# Tuning a nanobody against ComFB

The target is the late competence development protein ComFB from Ferrimonas: MELDIRNYNETLVRQVVLEQGLHLELNEDQLTDLTCLALNKLPARYIRYPVDLAGYTSSTELESMITDARNAIDVALTHLKLHPRQD

The starting binder is a nanobody of 124 residues: QVQLVETGGGLVQPGGSLRLSCAASGFNFRLYAMGWARQVPGKGLEWVSYILLNDDPLYQSSVKGRFTISRDNAKSTVYLQMNSLKPEDTAVYYCARDDISTLSFDPLRAFDYWGQGTQVTVSS

Folding the sequences together gives this model.
């Protein structure tokens, strides 16, 4: 039995990465580290199915969630500058 | 059932314009990034444009400045305004929906549902 649960903050973090062009500046390891750091600073937003989310998210709430994701990305970028990956 | 239906294709002369529309249904449209891809004759599928959740557009370099993507959340519709069309823009154009929880940054791998396409032909 597999549970079909999604974290909508993955979508929002990806939105910010694309918005800021970070996917063109960072390699895969850096993007992975960035994404983990950002997701761990966001409150969990688990959904069972995309249509279930439809009834609960307003345009204003979505804007606020994107803003929170931008802030999480900013913090994560600062952390990566202070603790560069050691290969 | 997720459905994406493209309209607005046709035959146009070089330098002309077309506006593509994509009517979406079966999901909460405003929660998804959307995009356009095209199948060029004799070539593979290529990404054309994204429209992000906050309506920020992204474009492939070959169409930037000529194409404009937009969305109307009230009508659940994505648009692609294509200006200054060239013969190399001839393709089947597909509307596509971004996966809700993808971590892929490869544009074509991020799309989970596709329309059936609309033909755009740019020829004298």
């Amino acid at each position: 039995m597999e549970l079909d649960i999604r974290n909508y903050n993955e979508t929002l973090v990806r939105q910010v990465v694309l918005e800021q062009g970070l996917h063109l500046e960072l390699n895969e390891d850096q993007l992975t580290d960035l994404t983990c750091l950002a997701l761990n600073k966001l409150p969990a937003r688990y959904i069972r199915y995309p249509v279930d989310l439809a009834g609960y998210t307003s345009s204003t709430e979505l804007e606020s969630m994107i803003t929170d994701a931008r802030n999480a990305i900013d913090v994560a970028l600062t952390h990566l500058k202070l603790h560069p990956r050691q290969d | 059932q997720v459905q994406l239906v493209e309209t607005g294709g046709g035959l146009v002369q070089p330098g002309g314009s077309l506006r593509l529309s994509c009517a979406a249904s079966g999901f909460n449209f405003r929660l998804y990034a959307m995009g356009w891809a095209r199948q060029v004759p004799g070539k593979g599928l290529e990404w054309v444009s994204y429209i992000l959740l906050n309506d920020d557009p992204l474009y492939q370099s070959s169409v930037k400045g000529r194409f404009t993507i937009s969305r109307d959340n009230a009508k659940s519709t994505v648009y692609l305004q294509m200006n200054s069309l060239k013969p190399e823009d001839t393709a089947v154009y597909y509307c596509a929906r971004d996966d809700i929880s993808t971590l892929s940054f490869d544009p074509l791998r991020a799309f989970d549902y596709w329309g059936q396409g609309t033909q755009v032909t740019v020829s004298s």

The site is largely helical, with a neighbouring loop. The binder's CDR1 lies by target Tyr8 and Thr57, its CDR2 faces target Gln15, Leu18 and Glu19, and its CDR3 gathers around target Arg14. Numbering is sequential along each chain rather than by an antibody scheme.

All structures and binding outcomes here are computed, not measured. Each step mutates the best design so far and is compared with it.

## CDR2 and CDR3 along the target helix

Step 1. Would you expect mutating asparagine 54 to serine to loosen this binder's hold on the target?

Prediction: No, it tightens the hold, and the mutation is kept. Binder Asn54 hydrogen-bonds to target Gln15 and Glu19, whereas the smaller serine only grazes Glu19, Ile66 and Arg70. Contacts come and go elsewhere, with binder Tyr50 now reaching target Gln15 and Leu18, so the gain may reflect a resettling of the loops.

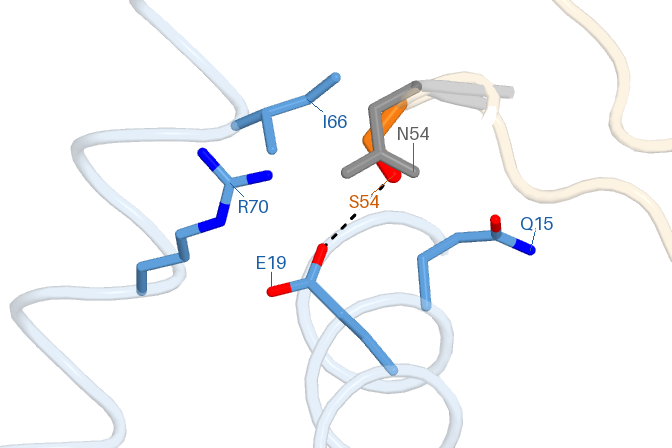
Asparagine 54 (gray) to serine (orange), with target Gln15, Glu19, Ile66 and Arg70 in blue. Dashes in these pictures mark polar contacts in a single prediction; the description keeps to bonds found in a majority of the models.

Step 2. Does changing serine 104 to threonine make the binder bind better?

Prediction: No, binding stays about the same. Either residue merely brushes target Arg14, and the extra methyl group finds no partner. Ser104 stays.

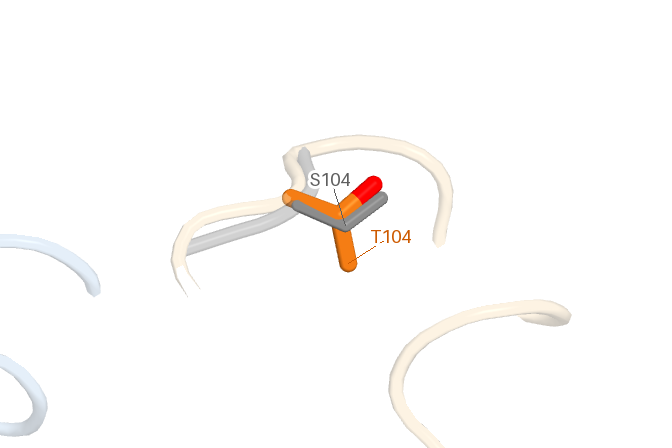
Serine 104 to threonine, with no target residue near enough to draw.

Step 3. Do leucine 53 to isoleucine and aspartate 56 to threonine together weaken or strengthen binding?

Prediction: They strengthen it, and both carry forward. Binder Ile53 keeps leucine's contacts with target Gln15 and adds packing against the hydrophobic Leu12 and Leu62. Binder Thr56 replaces a negative charge beside target Glu19 with a hydrogen bond to it. Better packing, less repulsion or both could be responsible.

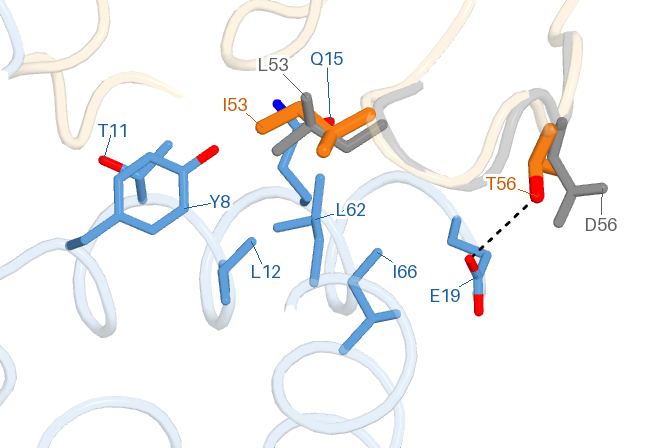
Leucine 53 to isoleucine and aspartate 56 to threonine, near target Leu12, Gln15, Glu19 and Leu62.

## Around target Tyr8 and Leu62

Step 4. Does combining leucine 31 to tyrosine, leucine 52 to methionine, threonine 56 to tyrosine and aspartate 98 to tyrosine leave binding unchanged?

Prediction: No, binding falls sharply, and the set is dropped. The variant cannot be placed reliably on the target, so its contacts are unknown. Beforehand, binder Leu31 rests on target Tyr8, Leu52 on target Leu18, Thr56 bonds to target Glu19, and Asp98 forms a salt bridge with target Arg14. Three bulky tyrosines may crowd this fit, but no single mutation can be blamed.

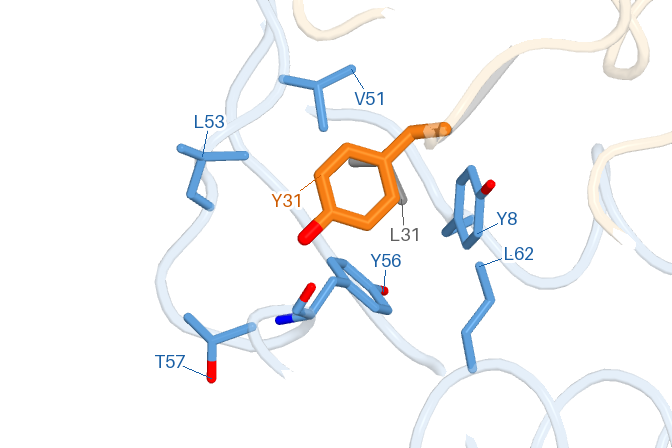
Leucine 31 to tyrosine, laid onto the earlier design's pose, near target Tyr8, Val51 and Leu53.

Step 5. Would you expect arginine 30 to leucine to loosen the hold?

Prediction: No, the hold is essentially unchanged. Binder Arg30 hydrogen-bonds to the backbone of target Tyr56 and Thr57, while leucine leans on target Leu62 instead. The exchange of polar for hydrophobic contact appears even, and the mutation is not adopted here.

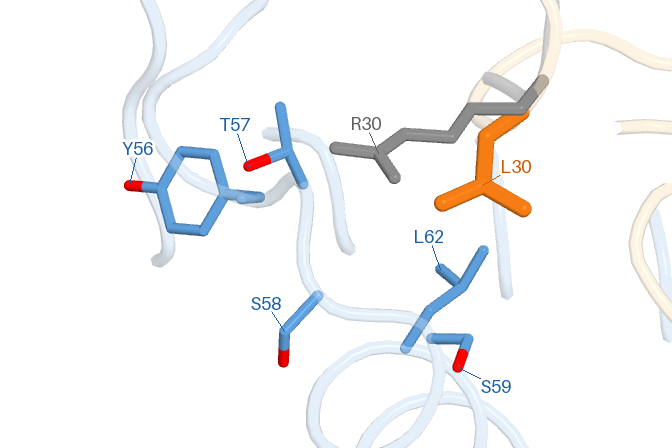
Arginine 30 to leucine, near target Tyr56, Thr57 and Leu62.

Step 6. Do arginine 30 to valine, serine 54 to tryptophan, leucine 103 to lysine and phenylalanine 105 to alanine improve binding?

Prediction: No, the variant binds far worse and is discarded. Binder Phe105 nestles among target Arg14, Val17, Leu18, His23 and Leu31, a patch that alanine scarcely reaches. Val30 also gives up arginine's hydrogen bonds. These losses seem to outweigh Trp54's broad packing and a new salt bridge from Lys103 to target Glu10, though the four effects cannot be separated.

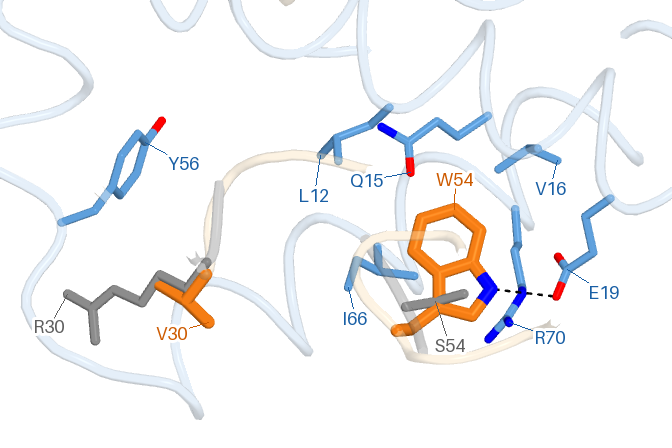
Serine 54 to tryptophan and arginine 30 to valine, near target Gln15, Glu19, Tyr56 and Ile66.

Step 7. Does isoleucine 53 to asparagine weaken or strengthen binding?

Prediction: It weakens binding greatly, so Ile53 stays. Asparagine gains a hydrogen bond to target Tyr8 but loses the packing against target Leu12, Gln15 and Leu62, along with the backbone hydrogen bond to Gln15. A polar amide probably suits this largely hydrophobic spot poorly, despite its similar size.

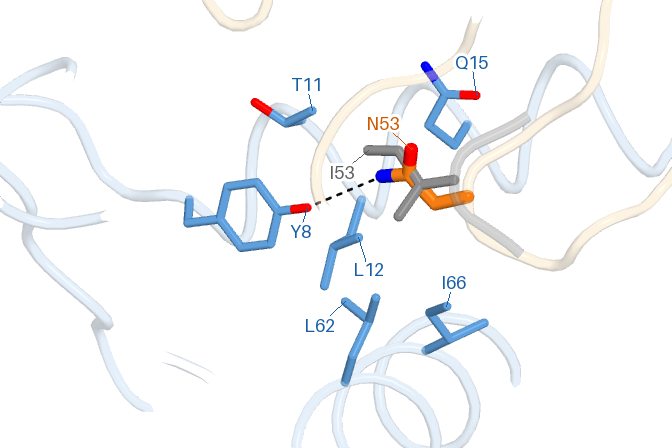
Isoleucine 53 to asparagine, near target Tyr8, Leu12, Gln15 and Leu62.

Step 8. Does isoleucine 100 to arginine leave binding unchanged?

Prediction: No, binding drops steeply, and Ile100 is retained. The isoleucine sits against target Tyr8, Thr11, Tyr49 and Val51, with its backbone hydrogen-bonded to Thr11. Arginine keeps only the packing with Thr11. A long, charged side chain seems ill matched to this aromatic surface.

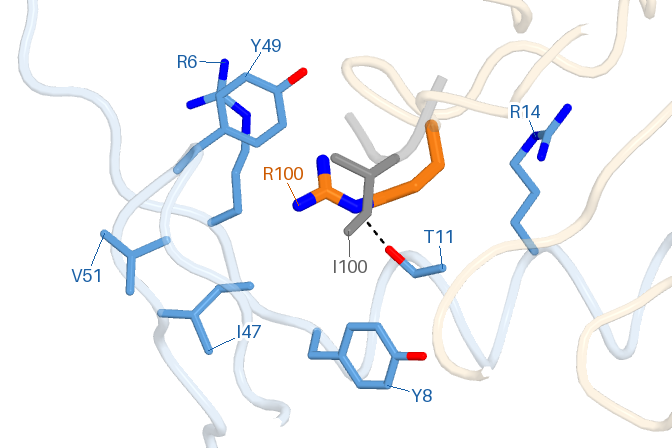
Isoleucine 100 to arginine, near target Tyr8, Thr11, Tyr49 and Val51.

Step 9. Would you expect arginine 30 to leucine, aspartate 55 to glycine, proline 107 to leucine and alanine 110 to serine to loosen the hold?

Prediction: No, they tighten it, and all four join the best design so far. Binder Leu30 lies against target Ser59 and Leu62, Leu107 reaches target Leu18 where proline had no lasting contact, and Ser110 adds a hydrogen bond to target Arg14. Position 55 has no stable partner before or after. Since Leu30 alone is neutral in step 5, the gain probably involves the other mutations.

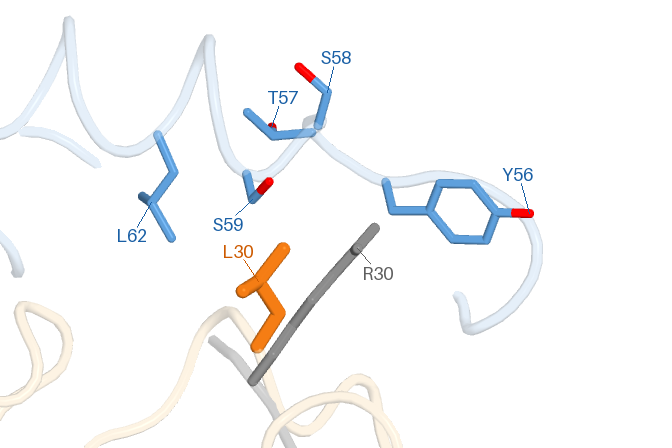
Arginine 30 to leucine, beside target Tyr56, Thr57, Ser59 and Leu62.

Step 10. Do leucine 30 to aspartate and isoleucine 53 to phenylalanine make the binder bind better?

Prediction: No, it binds much worse, and neither is kept. Binder Asp30 loses touch with the target. Phe53 reaches target Ile66 but gives up Leu62 and the backbone bond to Gln15, while binder Leu31 comes away from target Tyr8. The new charge, the larger ring or both may displace these loops.

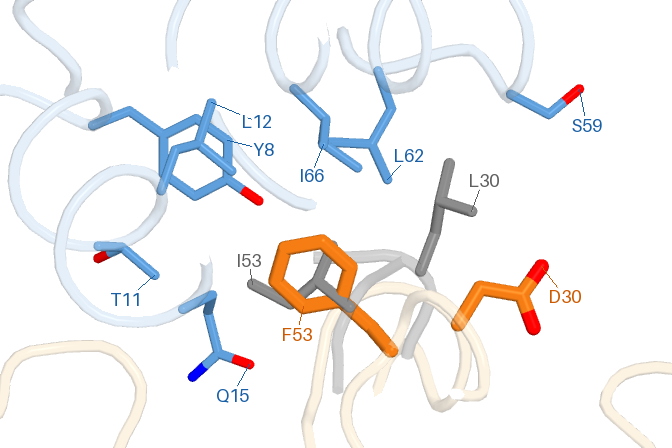
Isoleucine 53 to phenylalanine and leucine 30 to aspartate, near target Leu12, Gln15, Ser59 and Leu62.

## The edge at target Glu19

Step 11. Does threonine 56 to serine weaken or strengthen binding?

Prediction: Neither; it holds steady. Both side chains carry a hydroxyl, and both touch and hydrogen-bond to target Glu19, so threonine's methyl group looks dispensable. Thr56 remains.

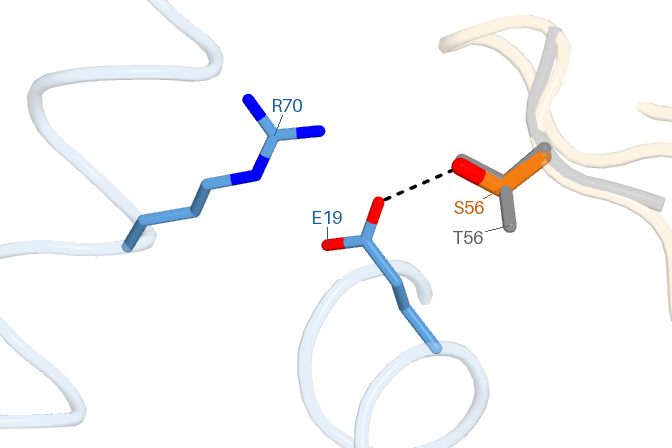
Threonine 56 to serine, near target Glu19 and Arg70.

Step 12. Does combining isoleucine 53 to leucine, serine 54 to threonine, threonine 56 to serine and serine 110 to alanine leave binding unchanged?

Prediction: No, binding goes down, and the variant is set aside. Binder Thr54 and Ser56 preserve the hydrogen bonds to target Glu19. However, binder Leu53 misses target Leu12 and Leu62, and Ala110 has no hydroxyl to offer target Arg14. Those two losses are the likelier causes, although neither is tested alone.

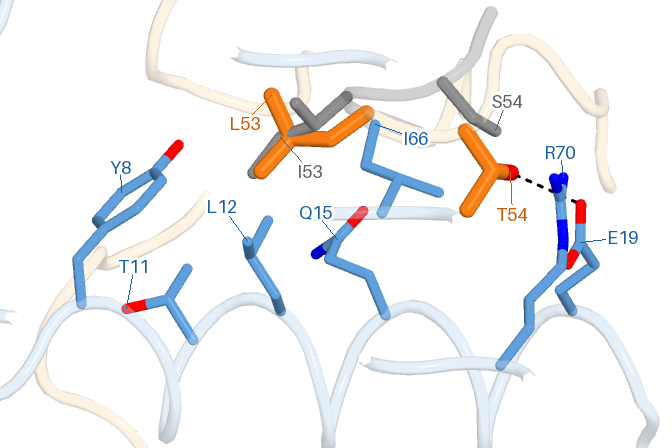
Isoleucine 53 to leucine and serine 54 to threonine, near target Leu12, Gln15, Glu19 and Ile66.

Step 13. Would you expect serine 54 to valine and arginine 97 to isoleucine to loosen the hold?

Prediction: Yes, it loosens greatly, and both are rejected. Binder Val54 still meets target Ile66 but loses the hydrogen bond to Glu19. Binder Arg97 only skims target Tyr49, and isoleucine makes no lasting contact. These small differences do not fully explain so large a drop; Arg97 might help support the shape of CDR3.

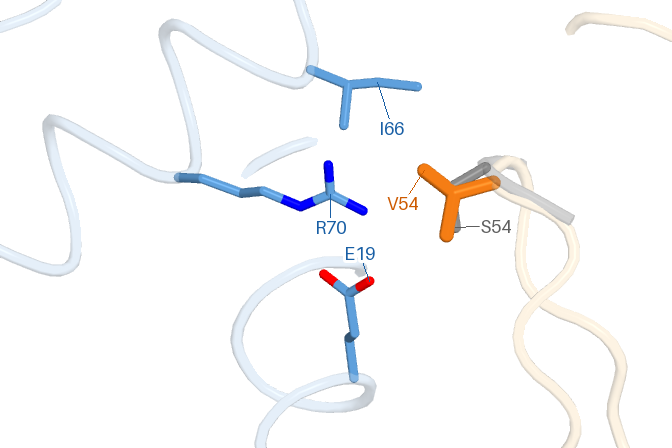
Serine 54 to valine, near target Glu19, Ile66 and Arg70.

## The helix face from target Arg14 to His23

Step 14. Do serine 104 to threonine and phenylalanine 105 to tyrosine improve binding?

Prediction: No, binding stays about level, and neither carries forward. Binder residue 104 bonds to target Arg14 through its backbone, which threonine does too. Tyr105 covers the same target patch as phenylalanine, suggesting that the shared ring is what counts.

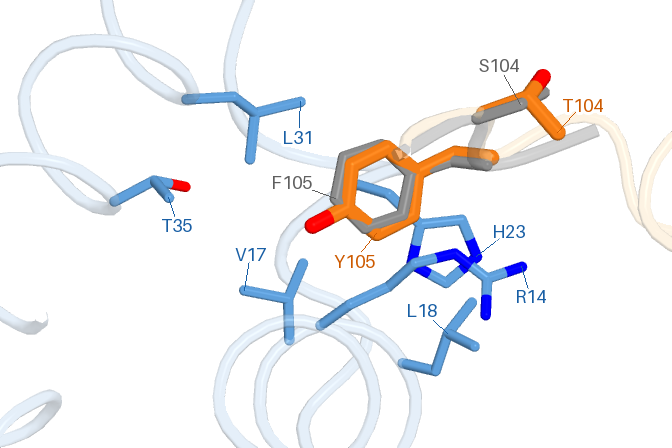
Phenylalanine 105 to tyrosine and serine 104 to threonine, near target Arg14, Val17, Leu18, His23 and Leu31.

Step 15. Does threonine 56 to arginine weaken or strengthen binding?

Prediction: Neither; it is steady, so Thr56 stays. A positive charge beside target Glu19 sounds attractive, but arginine only rests against it, losing the hydrogen bond without forming a salt bridge. New contacts from binder Tyr50 and Leu52 to target Gln15 may compensate.

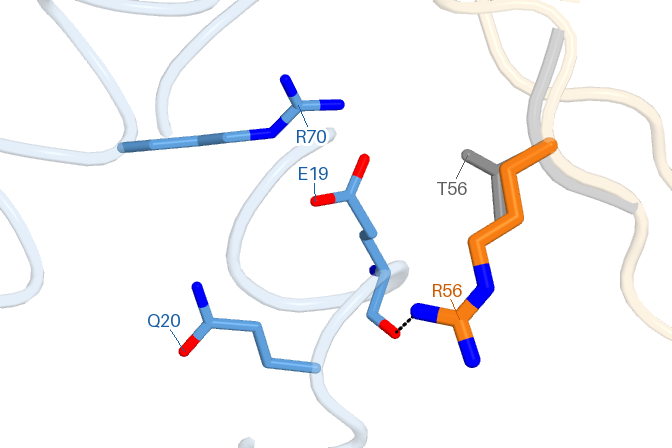
Threonine 56 to arginine, near target Glu19, Gln20 and Arg70.

Step 16. Does aspartate 98 to isoleucine leave binding unchanged?

Prediction: No, binding declines, and Asp98 is retained. Its salt bridge with target Arg14 gives way to a glancing contact from the uncharged isoleucine. With no other mutation present, the lost charge pair is the likely cause.

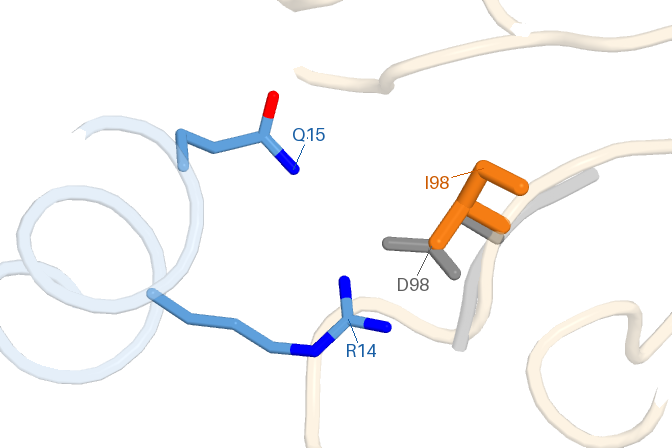
Aspartate 98 to isoleucine, near target Arg14 and Gln15.

Step 17. Would you expect asparagine 28 to valine, threonine 56 to asparagine, isoleucine 100 to glutamine and phenylalanine 105 to leucine to loosen the hold?

Prediction: Yes, it loosens, and none is kept. Binder Val28 gains packing with target Val51 and Ala54, and Asn56 still bonds to target Glu19. But Gln100, though bonded to target Thr11, leaves Tyr8 and Tyr49, while Leu105 falls short of target Arg14 and Leu31. Thinner CDR3 packing plausibly outweighs the gains.

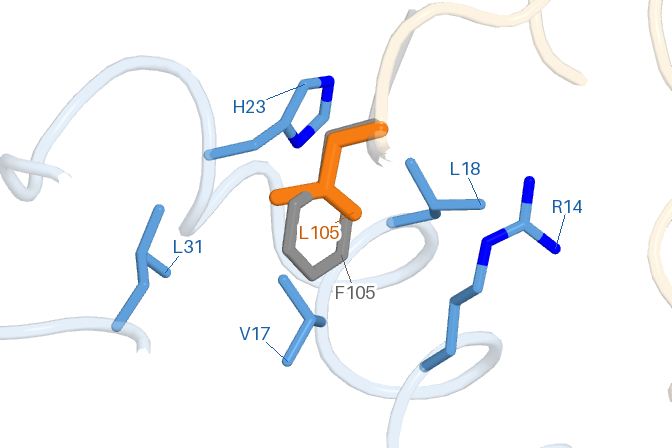
Phenylalanine 105 to leucine, near target Arg14, Val17, Leu18, His23 and Leu31.

Step 18. Do aspartate 98 to tryptophan and serine 101 to valine make the binder bind better?

Prediction: No, it binds far worse, and the pair is dropped. Binder Trp98 lies against target Arg14 and Leu18 in place of the salt bridge, and Val101 touches target Arg6 where serine made a hydrogen bond. Both arginines lose a polar partner, which packing apparently cannot replace.

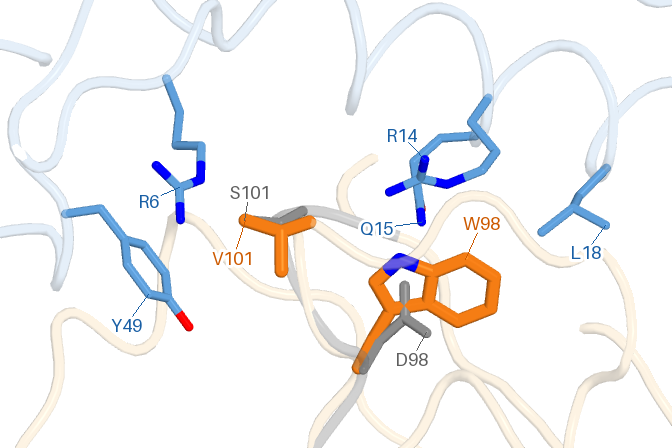
Aspartate 98 to tryptophan and serine 101 to valine, near target Arg6, Arg14 and Leu18.

## The whole interface

The best design overall comes from step 9. It carries Leu30, Ile53, Ser54, Gly55, Thr56, Leu107 and Ser110, has a confidently modelled interface, and is predicted to bind far better than the start.

Its sequence is: QVQLVETGGGLVQPGGSLRLSCAASGFNFLLYAMGWARQVPGKGLEWVSYILISGTPLYQSSVKGRFTISRDNAKSTVYLQMNSLKPEDTAVYYCARDDISTLSFDLLRSFDYWGQGTQVTVSS

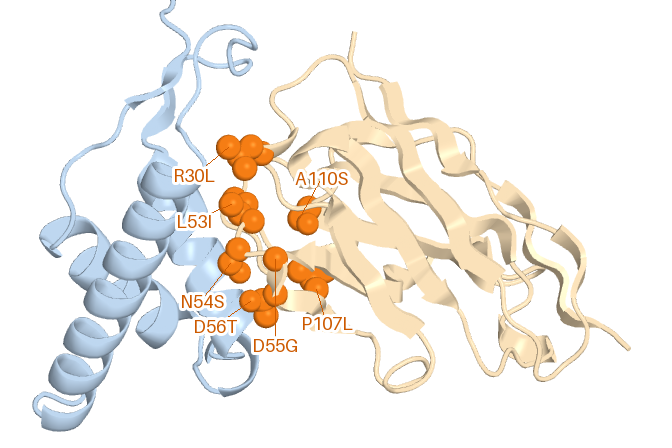
The final complex, with the target pale blue, the binder pale orange and side chains that differ from the start as orange spheres.

What does this target want from a binder? The predictions favor three hydrophobic anchors: isoleucine at binder position 53 against target Leu12 and Leu62, isoleucine at 100 against target Tyr8 and Tyr49, and phenylalanine or tyrosine at 105 beside target Val17, Leu18 and His23. The evidence for 105 comes only from combined mutations.

Around these anchors, they favor polar partners for the target's charges: binder Asp98 for target Arg14 and, less certainly, small hydroxyl side chains at 54, 101 and 110 for target Glu19, Arg6 and Arg14 respectively. Binder position 56 accepts threonine, serine or arginine, and position 30 accepts arginine or leucine.

The predictions argue against polar replacements at 53 and 100 and hydrophobic ones at 98. More tentatively, they also disfavor a bulky ring at 53, a smaller side chain at 105 and a negative charge at 30 or 56.